# Nanobody replacements along a helical face of a Salinicoccus spore coat protein

The starting design was a 114-residue nanobody (VHH) set against a largely helical surface of a Salinicoccus spore coat protein, using framework residues as well as its CDR loops. Every structure and outcome here came from computation, and none was measured in an experiment.

Target sequence: MAKKDKLDLELGVHETLELHEVTTLRRSTLLKAHMMESIVEDPELRKLLRKEKQISEKAIDEIEALLP

Starting nanobody: QVQLQESGGGLVQAGGSLRLSCAASGSISDNNIVGWYRQAPGKQREFVAISDYQISMYAGSVKGRFTISRDNAKNTVYLQMNSLEPEDTAVYYCNVDRSNRLYWGQGTQVTVSA

Computed backbone of the complex, before any changes:
């Protein structure tokens, strides 16, 4: 997952707040994809939704590793 | 590798309350997505509630009446169901997304009588 020294960024207050808002939006999308994966019967669609979840989880983890 | 077991279902009169529990055999962390779904006879499974550590979402038909929560120290997910209606009658299932796998419980029956 995260690398502790991947980026040593000094973020301003507004940049930190904006990144938190972006992460929250991505979490909402992730939860919707999980909900759809849980109810959809089509195996090909379920596979795509699982892949979407994995991409979103990785993006969220990477952004959160940069936040204070 | 995670086993989930729901409990707390039963027969209740309309207007009543139930609290469902979903016990996990392994650790549940803040990053795990947990959810509740239900299926009535002859109908497709439908979404009820979903949560991670930050966000909870509910189906429109249960919003304001049901609350999802979790206690990670007890590896348990809850669904508090208030103001129950006969239309809430179903088998309720929990699931957990962990380590790129989706785990399901066996279900618990909730029956709401008029």
């Amino acid at each position: 997952m995260a690398k502790k020294d991947k980026l040593d960024l000094e973020l301003g207050v507004h940049e930190t707040l904006e990144l938190h808002e972006v992460t929250t939006l991505r979490r909402s999308t992730l939860l919707k994809a999980h909900m759809m994966e849980s109810i959809v019967e089509d195996p090909e669609l379920r596979k795509l939704l699982r892949k979407e979840k994995q991409i979103s989880e990785k993006a969220i983890d990477e952004i959160e590793a940069l936040l204070p | 590798q995670v086993q989930l077991q729901e409990s707390g279902g039963g027969l209740v009169q309309a207007g009543g309350s139930l609290r469902l529990s979903c016990a996990a055999s392994g650790s549940i962390s803040d990053n795990n997505i947990v959810g509740w779904y239900r299926q009535a006879p002859g109908k497709q499974r439908e979404f009820v509630a979903i949560s991670d550590y930050q966000i909870s979402m509910y189906a429109g038909s249960v919003k304001g009446r049901f609350t999802i929560s979790r206690d990670n120290a007890k590896n348990t997910v809850y669904l508090q169901m208030n103001s129950l209606e006969p239309e809430d009658t179903a088998v309720y299932y929990c699931n957990v997304d962990r380590s790129n796998r989706l785990y399901w419980g066996q279900g618990t029956q909730v029956t709401v009588s008029a």

Numbering runs sequentially along each chain, not by an antibody scheme. The binder's Ile33, Phe47, Ile50, Ile55 and Met57 covered a hydrophobic patch formed by target Leu30, Leu31, His34 and Met35. Framework Tyr37, Arg45 and Trp104 gathered around target Ser38. On one flank, CDR2 Asp52 formed a salt bridge with target Arg27; on the other, CDR3 Asp97 paired with target Arg50 and Lys53.

## The hydrophobic patch and its charged flanks

Under Ile33Leu + Asp52Ala, the first step, predicted affinity hardly moved, and the starting sequence remained the working design. Leucine covered target Leu30, Leu31 and His34 just as isoleucine had. Alanine gave up the salt bridge to target Arg27, while binder Tyr53 traded its hydrogen bonds for contact with target Leu30 and Ile60, which may have compensated.

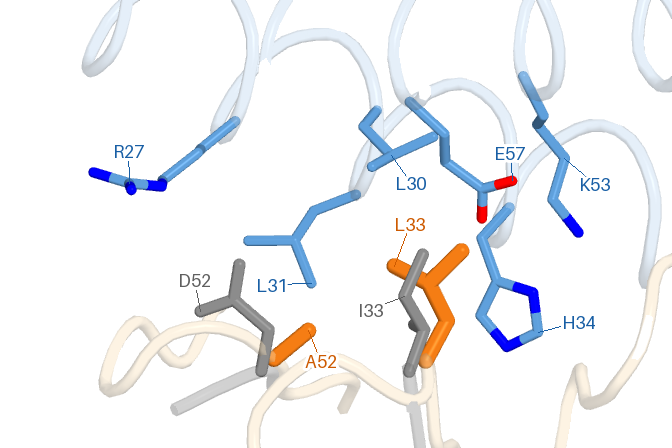
Ile33Leu + Asp52Ala near target Arg27, Leu30, Leu31 and His34, with old side chains in gray, new ones in orange and target residues in blue. Each close-up shows one of several predicted models, with close polar atoms joined by dashes; the text goes by what most predictions agree on, which may be fewer bonds.

When Asp97His + Leu102Phe was modelled, it came out far behind the working design. Asp97 had paired with target Arg50 and Lys53, and Leu102 had rested against target Glu37. The variant could not be placed reliably, so lost charge pairing and added bulk were both only suspects.

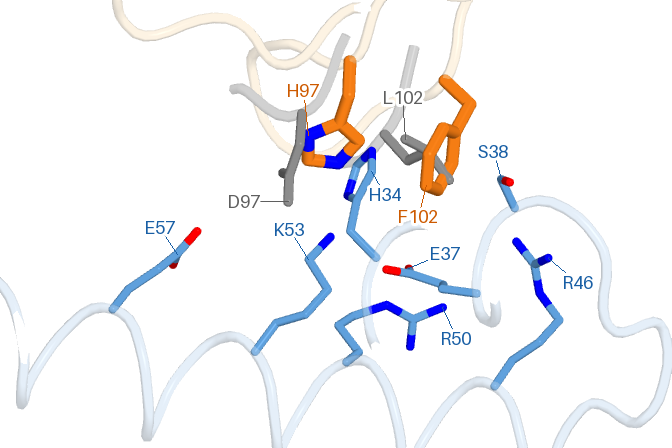
Asp97His + Leu102Phe near target His34, Glu37, Arg50 and Lys53.

The binder with Gln54Asp was expected to bind about as avidly as the working design, and was not kept. Aspartate added a salt bridge to target Arg27, which glutamine had merely leaned on. Exposed charge pairs often barely repay the cost of shedding water, and binder Asp52 already engaged that arginine.

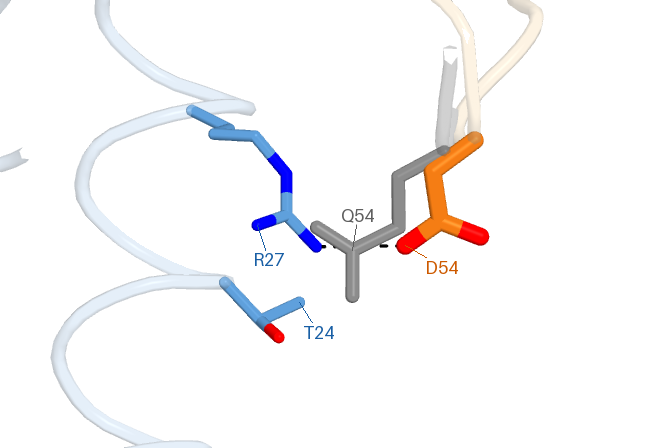
Gln54Asp beside target Thr24 and Arg27.

The Ile50Leu + Ile55Asn variant was essentially no different in predicted binding, and was set aside. Leu50 kept target Leu31 and Met35 but lost His34; Asn55 kept target Leu31 but lost Arg27. The patch apparently tolerated some trimming at its edges.

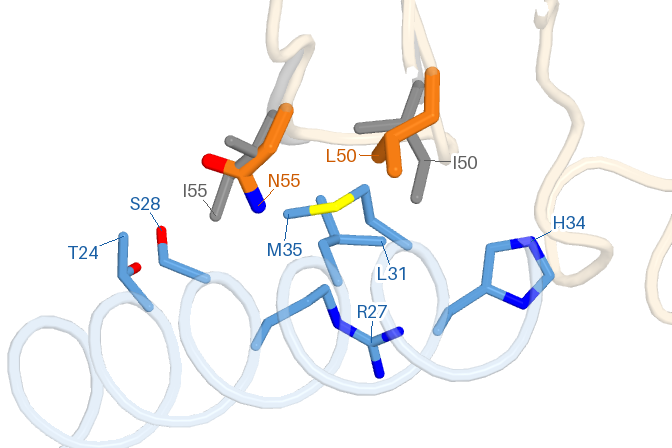
Ile50Leu + Ile55Asn near target Arg27, Leu31, His34 and Met35.

Asp52Pro produced looser predicted binding than the working design. Proline still touched target Leu31, but the salt bridge to target Arg27 went, as did binder Tyr53's hydrogen bonds. The alanine-containing variant had survived those same losses, so proline's constraint on the CDR2 backbone was a plausible extra cost.

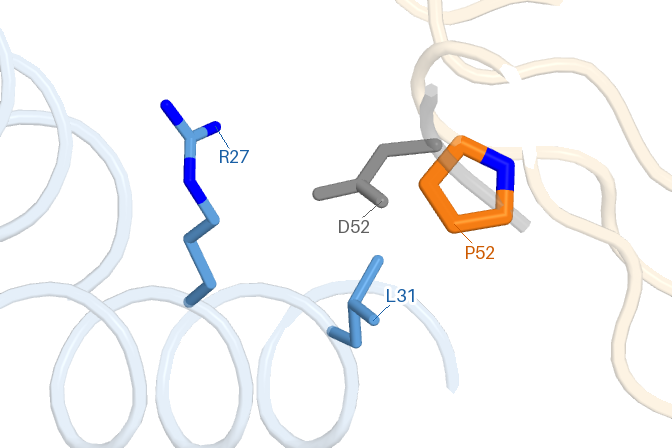
Asp52Pro beside target Arg27 and Leu31.

Under Ile33Trp + Ile50Phe, predicted affinity fell sharply. Both isoleucines had sat directly against target Leu31 and His34, and no dependable binding arrangement emerged with the aromatics. Since leucine had been tolerated at each position, excess bulk at one or both was the likely problem.

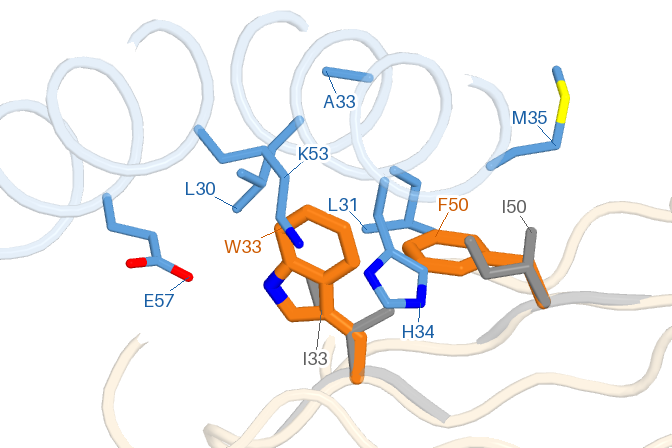
Ile33Trp + Ile50Phe, overlaid on the working design's pose, near target Leu30, Leu31, His34 and Met35.

## CDR1, CDR2 and the surface around target Glu64

When Asn31Arg + Gln54Arg was modelled, it came out ahead and became the working design. Asn31 had only grazed target Arg27, whereas Arg31 formed salt bridges with target Asp61 and Glu64. Arg54 kept glutamine's contact with target Arg27, hydrogen-bonded to target His20, Thr23 and Thr24, and also paired with Glu64. Long, positive side chains seemed to suit this acidic and polar surface, though neither replacement was tried alone.

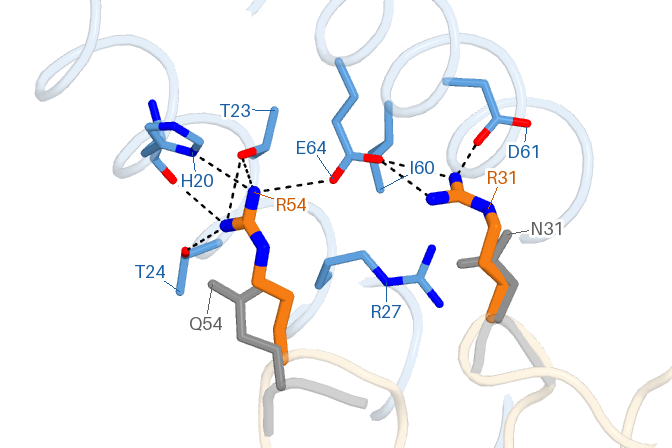
Asn31Arg + Gln54Arg near target His20, Thr23, Thr24, Arg27, Asp61 and Glu64.

The binder with Asp30Asn was predicted to bind about as avidly as the working design, which stayed unchanged. Neither side chain made lasting contact with the target, so removing this charge had little to act on.

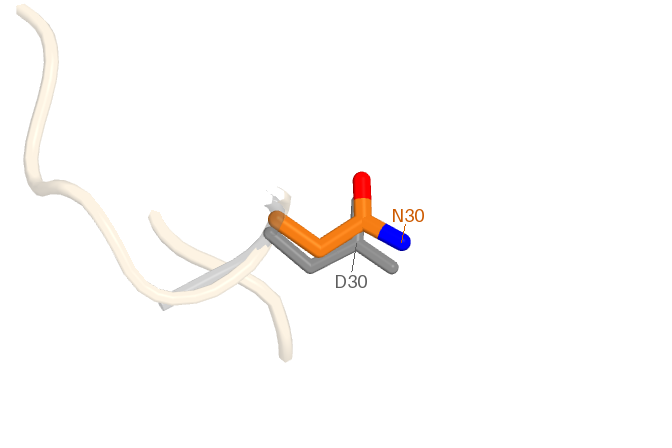
Asp30Asn, with no target residue close enough to be drawn.

The Tyr53Arg + Leu102Met variant was a weaker predicted binder. Arg53 turned tyrosine's hydrogen bond with target Glu64 into a salt bridge, but both it and binder Arg54 now sat close to the positive target Arg27. Met102 spread beyond target Glu37 onto His34 and Ser38. Repulsion or extra bulk could have been responsible.

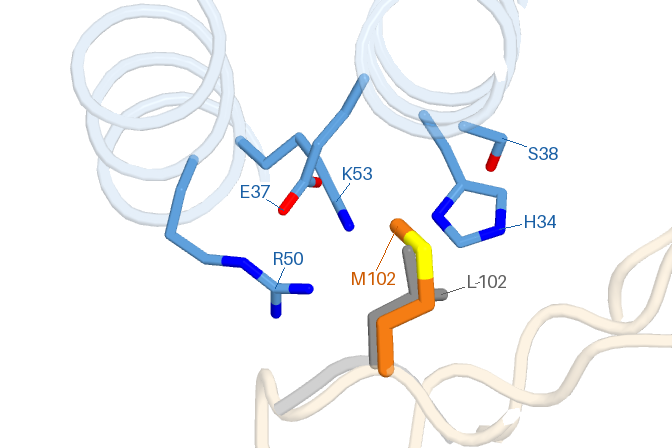
Leu102Met near target His34, Glu37 and Ser38.

Asp52Thr + Arg54Tyr also produced looser computed binding. Threonine kept target Leu31 but could not form the salt bridge to target Arg27. Tyrosine only brushed Arg27, abandoning arginine's links to target His20, Thr23, Thr24 and Glu64. Both replacements removed polar contacts, so the blame could not be divided.

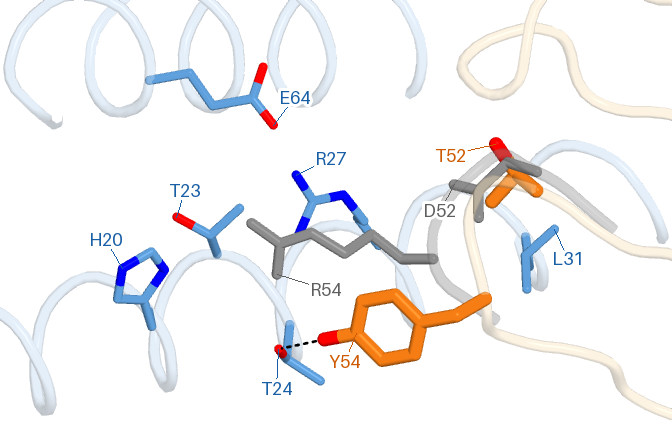
Asp52Thr + Arg54Tyr near target His20, Thr23, Thr24, Arg27, Leu31 and Glu64.

## The CDR3 and CDR2 edges of the interface

Under Ser99Gly, predicted affinity stayed about level, and serine was retained. Neither residue held a steady contact with the target. Binder Arg54 lost its hydrogen bond to the side chain of target His20, apparently at little cost.

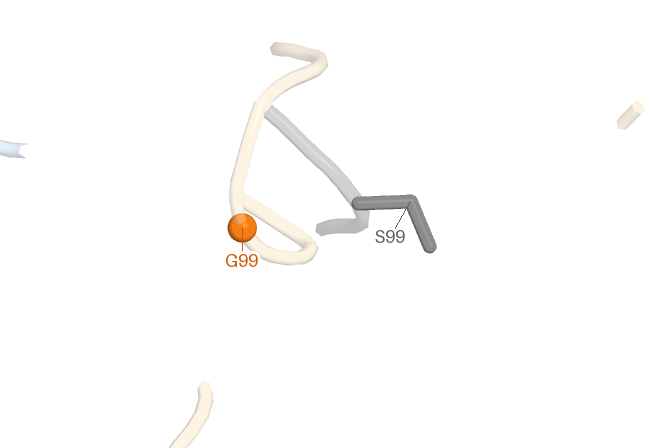
Ser99Gly, with no target residue near enough to be shown.

When Asp52Glu was modelled, it fell behind the working design. Glutamate preserved the salt bridge to target Arg27 and the contact with Leu31, but binder Tyr53 lost its hydrogen bond to target Glu64, and binder Arg54 lost those to target His20 and Thr24. The longer side chain probably unsettled its neighbours; matching the charge was not enough.

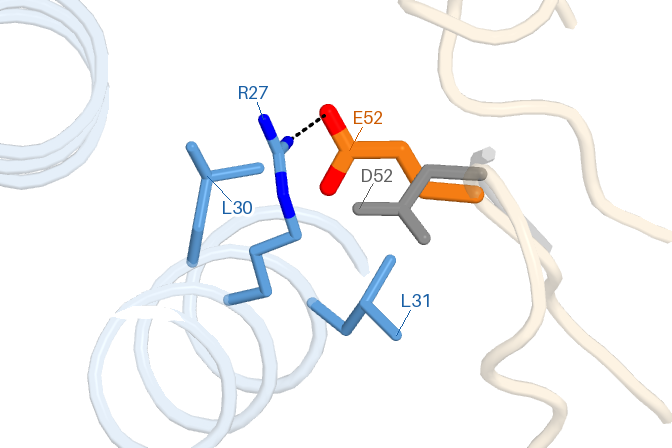
Asp52Glu beside target Arg27, Leu30 and Leu31.

The binder with Leu102Ser was predicted to bind more avidly, and became the working design. Serine gave up leucine's contact with target Glu37 and only skimmed target His34. Elsewhere, binder Arg98 gained salt bridges to target Glu57 and Asp61, and binder Asp97 no longer sat close to the like-charged target Glu37, although binder Asn95 lost its hydrogen bond to target Ser38. A small polar residue may have let CDR3 settle into better charge pairing.

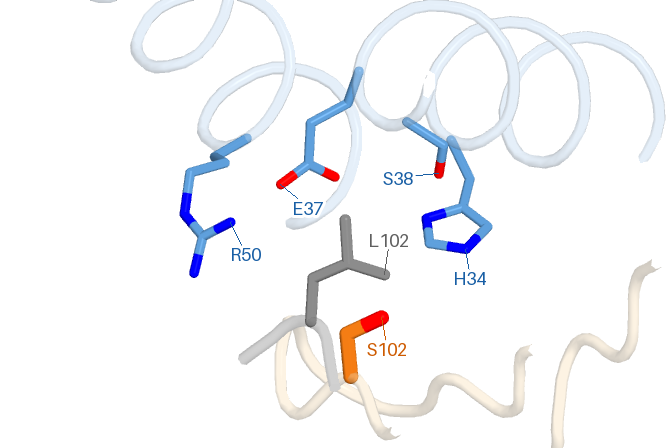
Leu102Ser near target His34, Glu37, Ser38 and Arg50.

The Ile55Leu variant was no different to speak of in predicted binding, and isoleucine stayed. Both isomers lay against target Arg27, Ser28 and Leu31, suggesting that branching mattered little here.

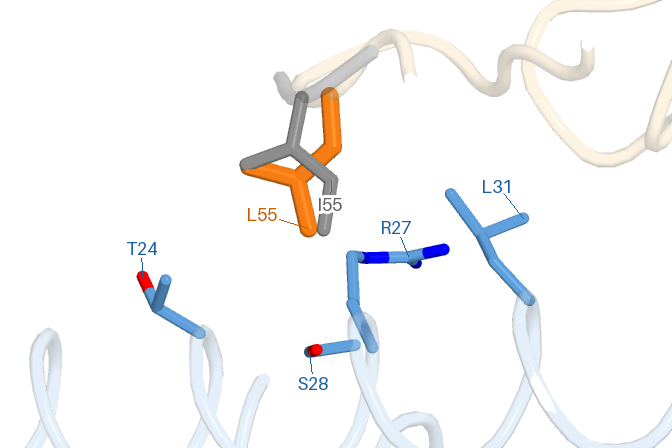
Ile55Leu beside target Thr24, Arg27, Ser28 and Leu31.

Arg54Leu + Asp97Gly produced looser predicted binding. Leucine touched target Thr24 and Arg27 but could not reproduce arginine's hydrogen bonds to target His20 and Thr24. Glycine lost the salt bridge to target Lys53, and binder Arg98 lost its bridge to target Asp61. Either flank could have accounted for the decline.

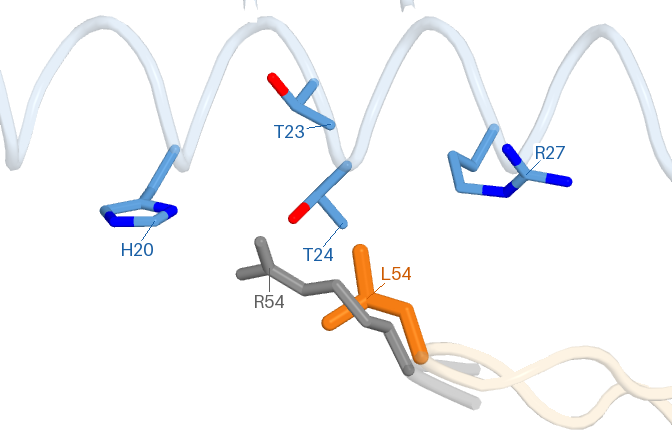
Arg54Leu near target His20, Thr23, Thr24 and Arg27.

## Around target His34 and Leu31

Under Asn95Arg, predicted affinity dropped steeply. Asn95 had hydrogen-bonded to target His34 near the middle of the interface, and the variant had no convincing placement on the target. Arginine was probably too long for this spot, even with the acidic target Glu37 nearby.

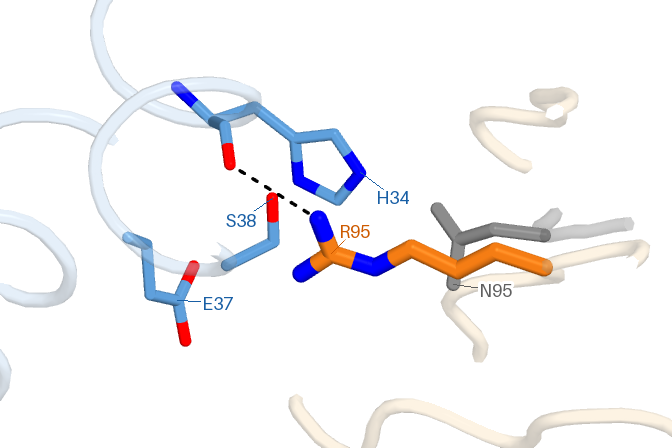
Asn95Arg near target His34, Glu37 and Ser38.

When Ser102Val was modelled, it came out behind the working design. Valine made fuller contact with target His34, and binder Asn95 regained its hydrogen bond to target Ser38, but binder Arg98 lost its salt bridges to target Glu57 and Asp61. This largely reversed what serine had done, supporting the idea that position 102 acted through the arrangement of CDR3.

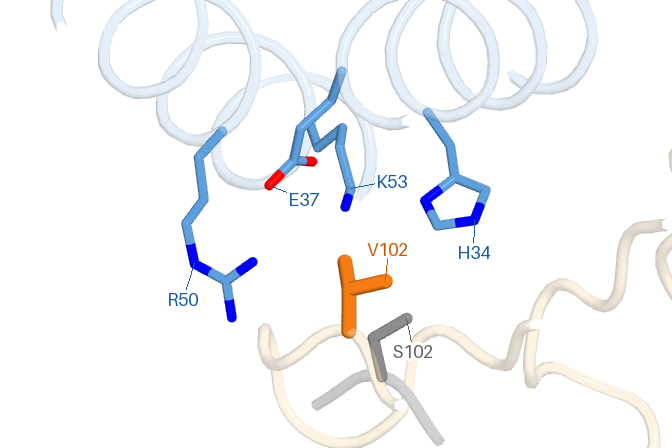
Ser102Val near target His34, Glu37, Arg50 and Lys53.

The binder with Ser51Gly was expected to bind about as avidly as the working design, and was not adopted. Both residues made only glancing contact with target Leu31, leaving little to gain or lose.

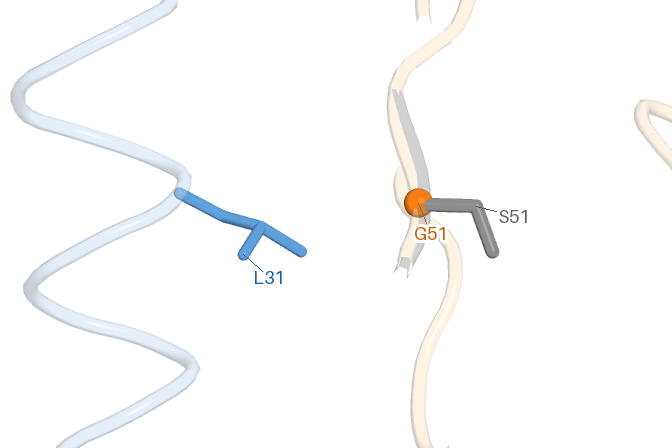
Ser51Gly beside target Leu31.

The Asp97Ser + Arg98Ile variant was a weaker predicted binder. Serine still touched target His34 but lost the salt bridge to target Lys53. Isoleucine made no lasting contact where arginine had paired with target Glu57 and Asp61, and binder Ser99 lost the hydrogen bonds it had by then formed with target Glu57. CDR3's charges appeared to matter, though their separate contributions were unresolved.

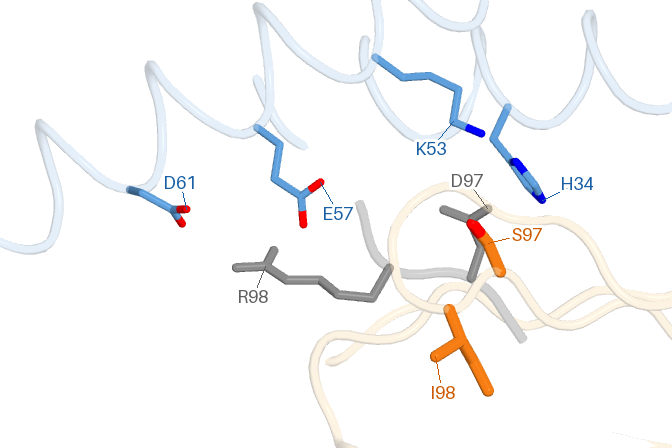
Asp97Ser + Arg98Ile near target His34, Lys53, Glu57 and Asp61.

## What this target wants from a binder

The best design carried Asn31Arg + Gln54Arg + Leu102Ser. It was predicted to bind far better than the starting nanobody, with moderate confidence in the modelled interface.

Final nanobody: QVQLQESGGGLVQAGGSLRLSCAASGSISDRNIVGWYRQAPGKQREFVAISDYRISMYAGSVKGRFTISRDNAKNTVYLQMNSLEPEDTAVYYCNVDRSNRSYWGQGTQVTVSA

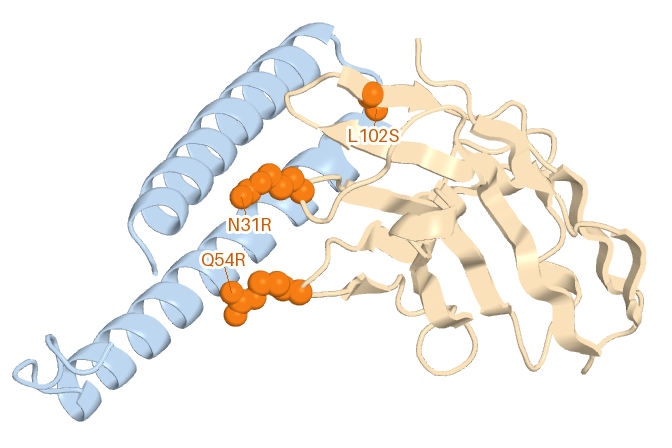
The whole final complex, with the target in pale blue, the binder in pale orange and side chains that differ from the start as orange spheres.

At the centre, the predictions favored medium-sized aliphatic side chains at binder positions 33 and 50 over the patch around target Leu31 and His34, with a compact hydrogen-bonding Asn95 beside them. Isoleucine and leucine served equally at 55. Binder Tyr37, Arg45, Phe47, Met57 and Trp104 also held this face, but were never varied.

Around that centre, they favored matched charges and polar contacts: binder Arg31 against target Asp61 and Glu64, Arg54 reaching target His20 and Thr24, a short Asp52 at target Arg27, Asp97 at target Lys53, and Arg98 at target Glu57 and Asp61. Position 102 did best with a small, polar serine. Binder positions 30, 51 and 99 accepted the replacements tried.

The predictions argued against paired aromatics at 33 and 50, arginine at 95, proline or glutamate at 52, hydrophobic residues at 102 and stripping CDR3 of its charges. More tentatively, they discouraged crowding further positive charge beside target Arg27.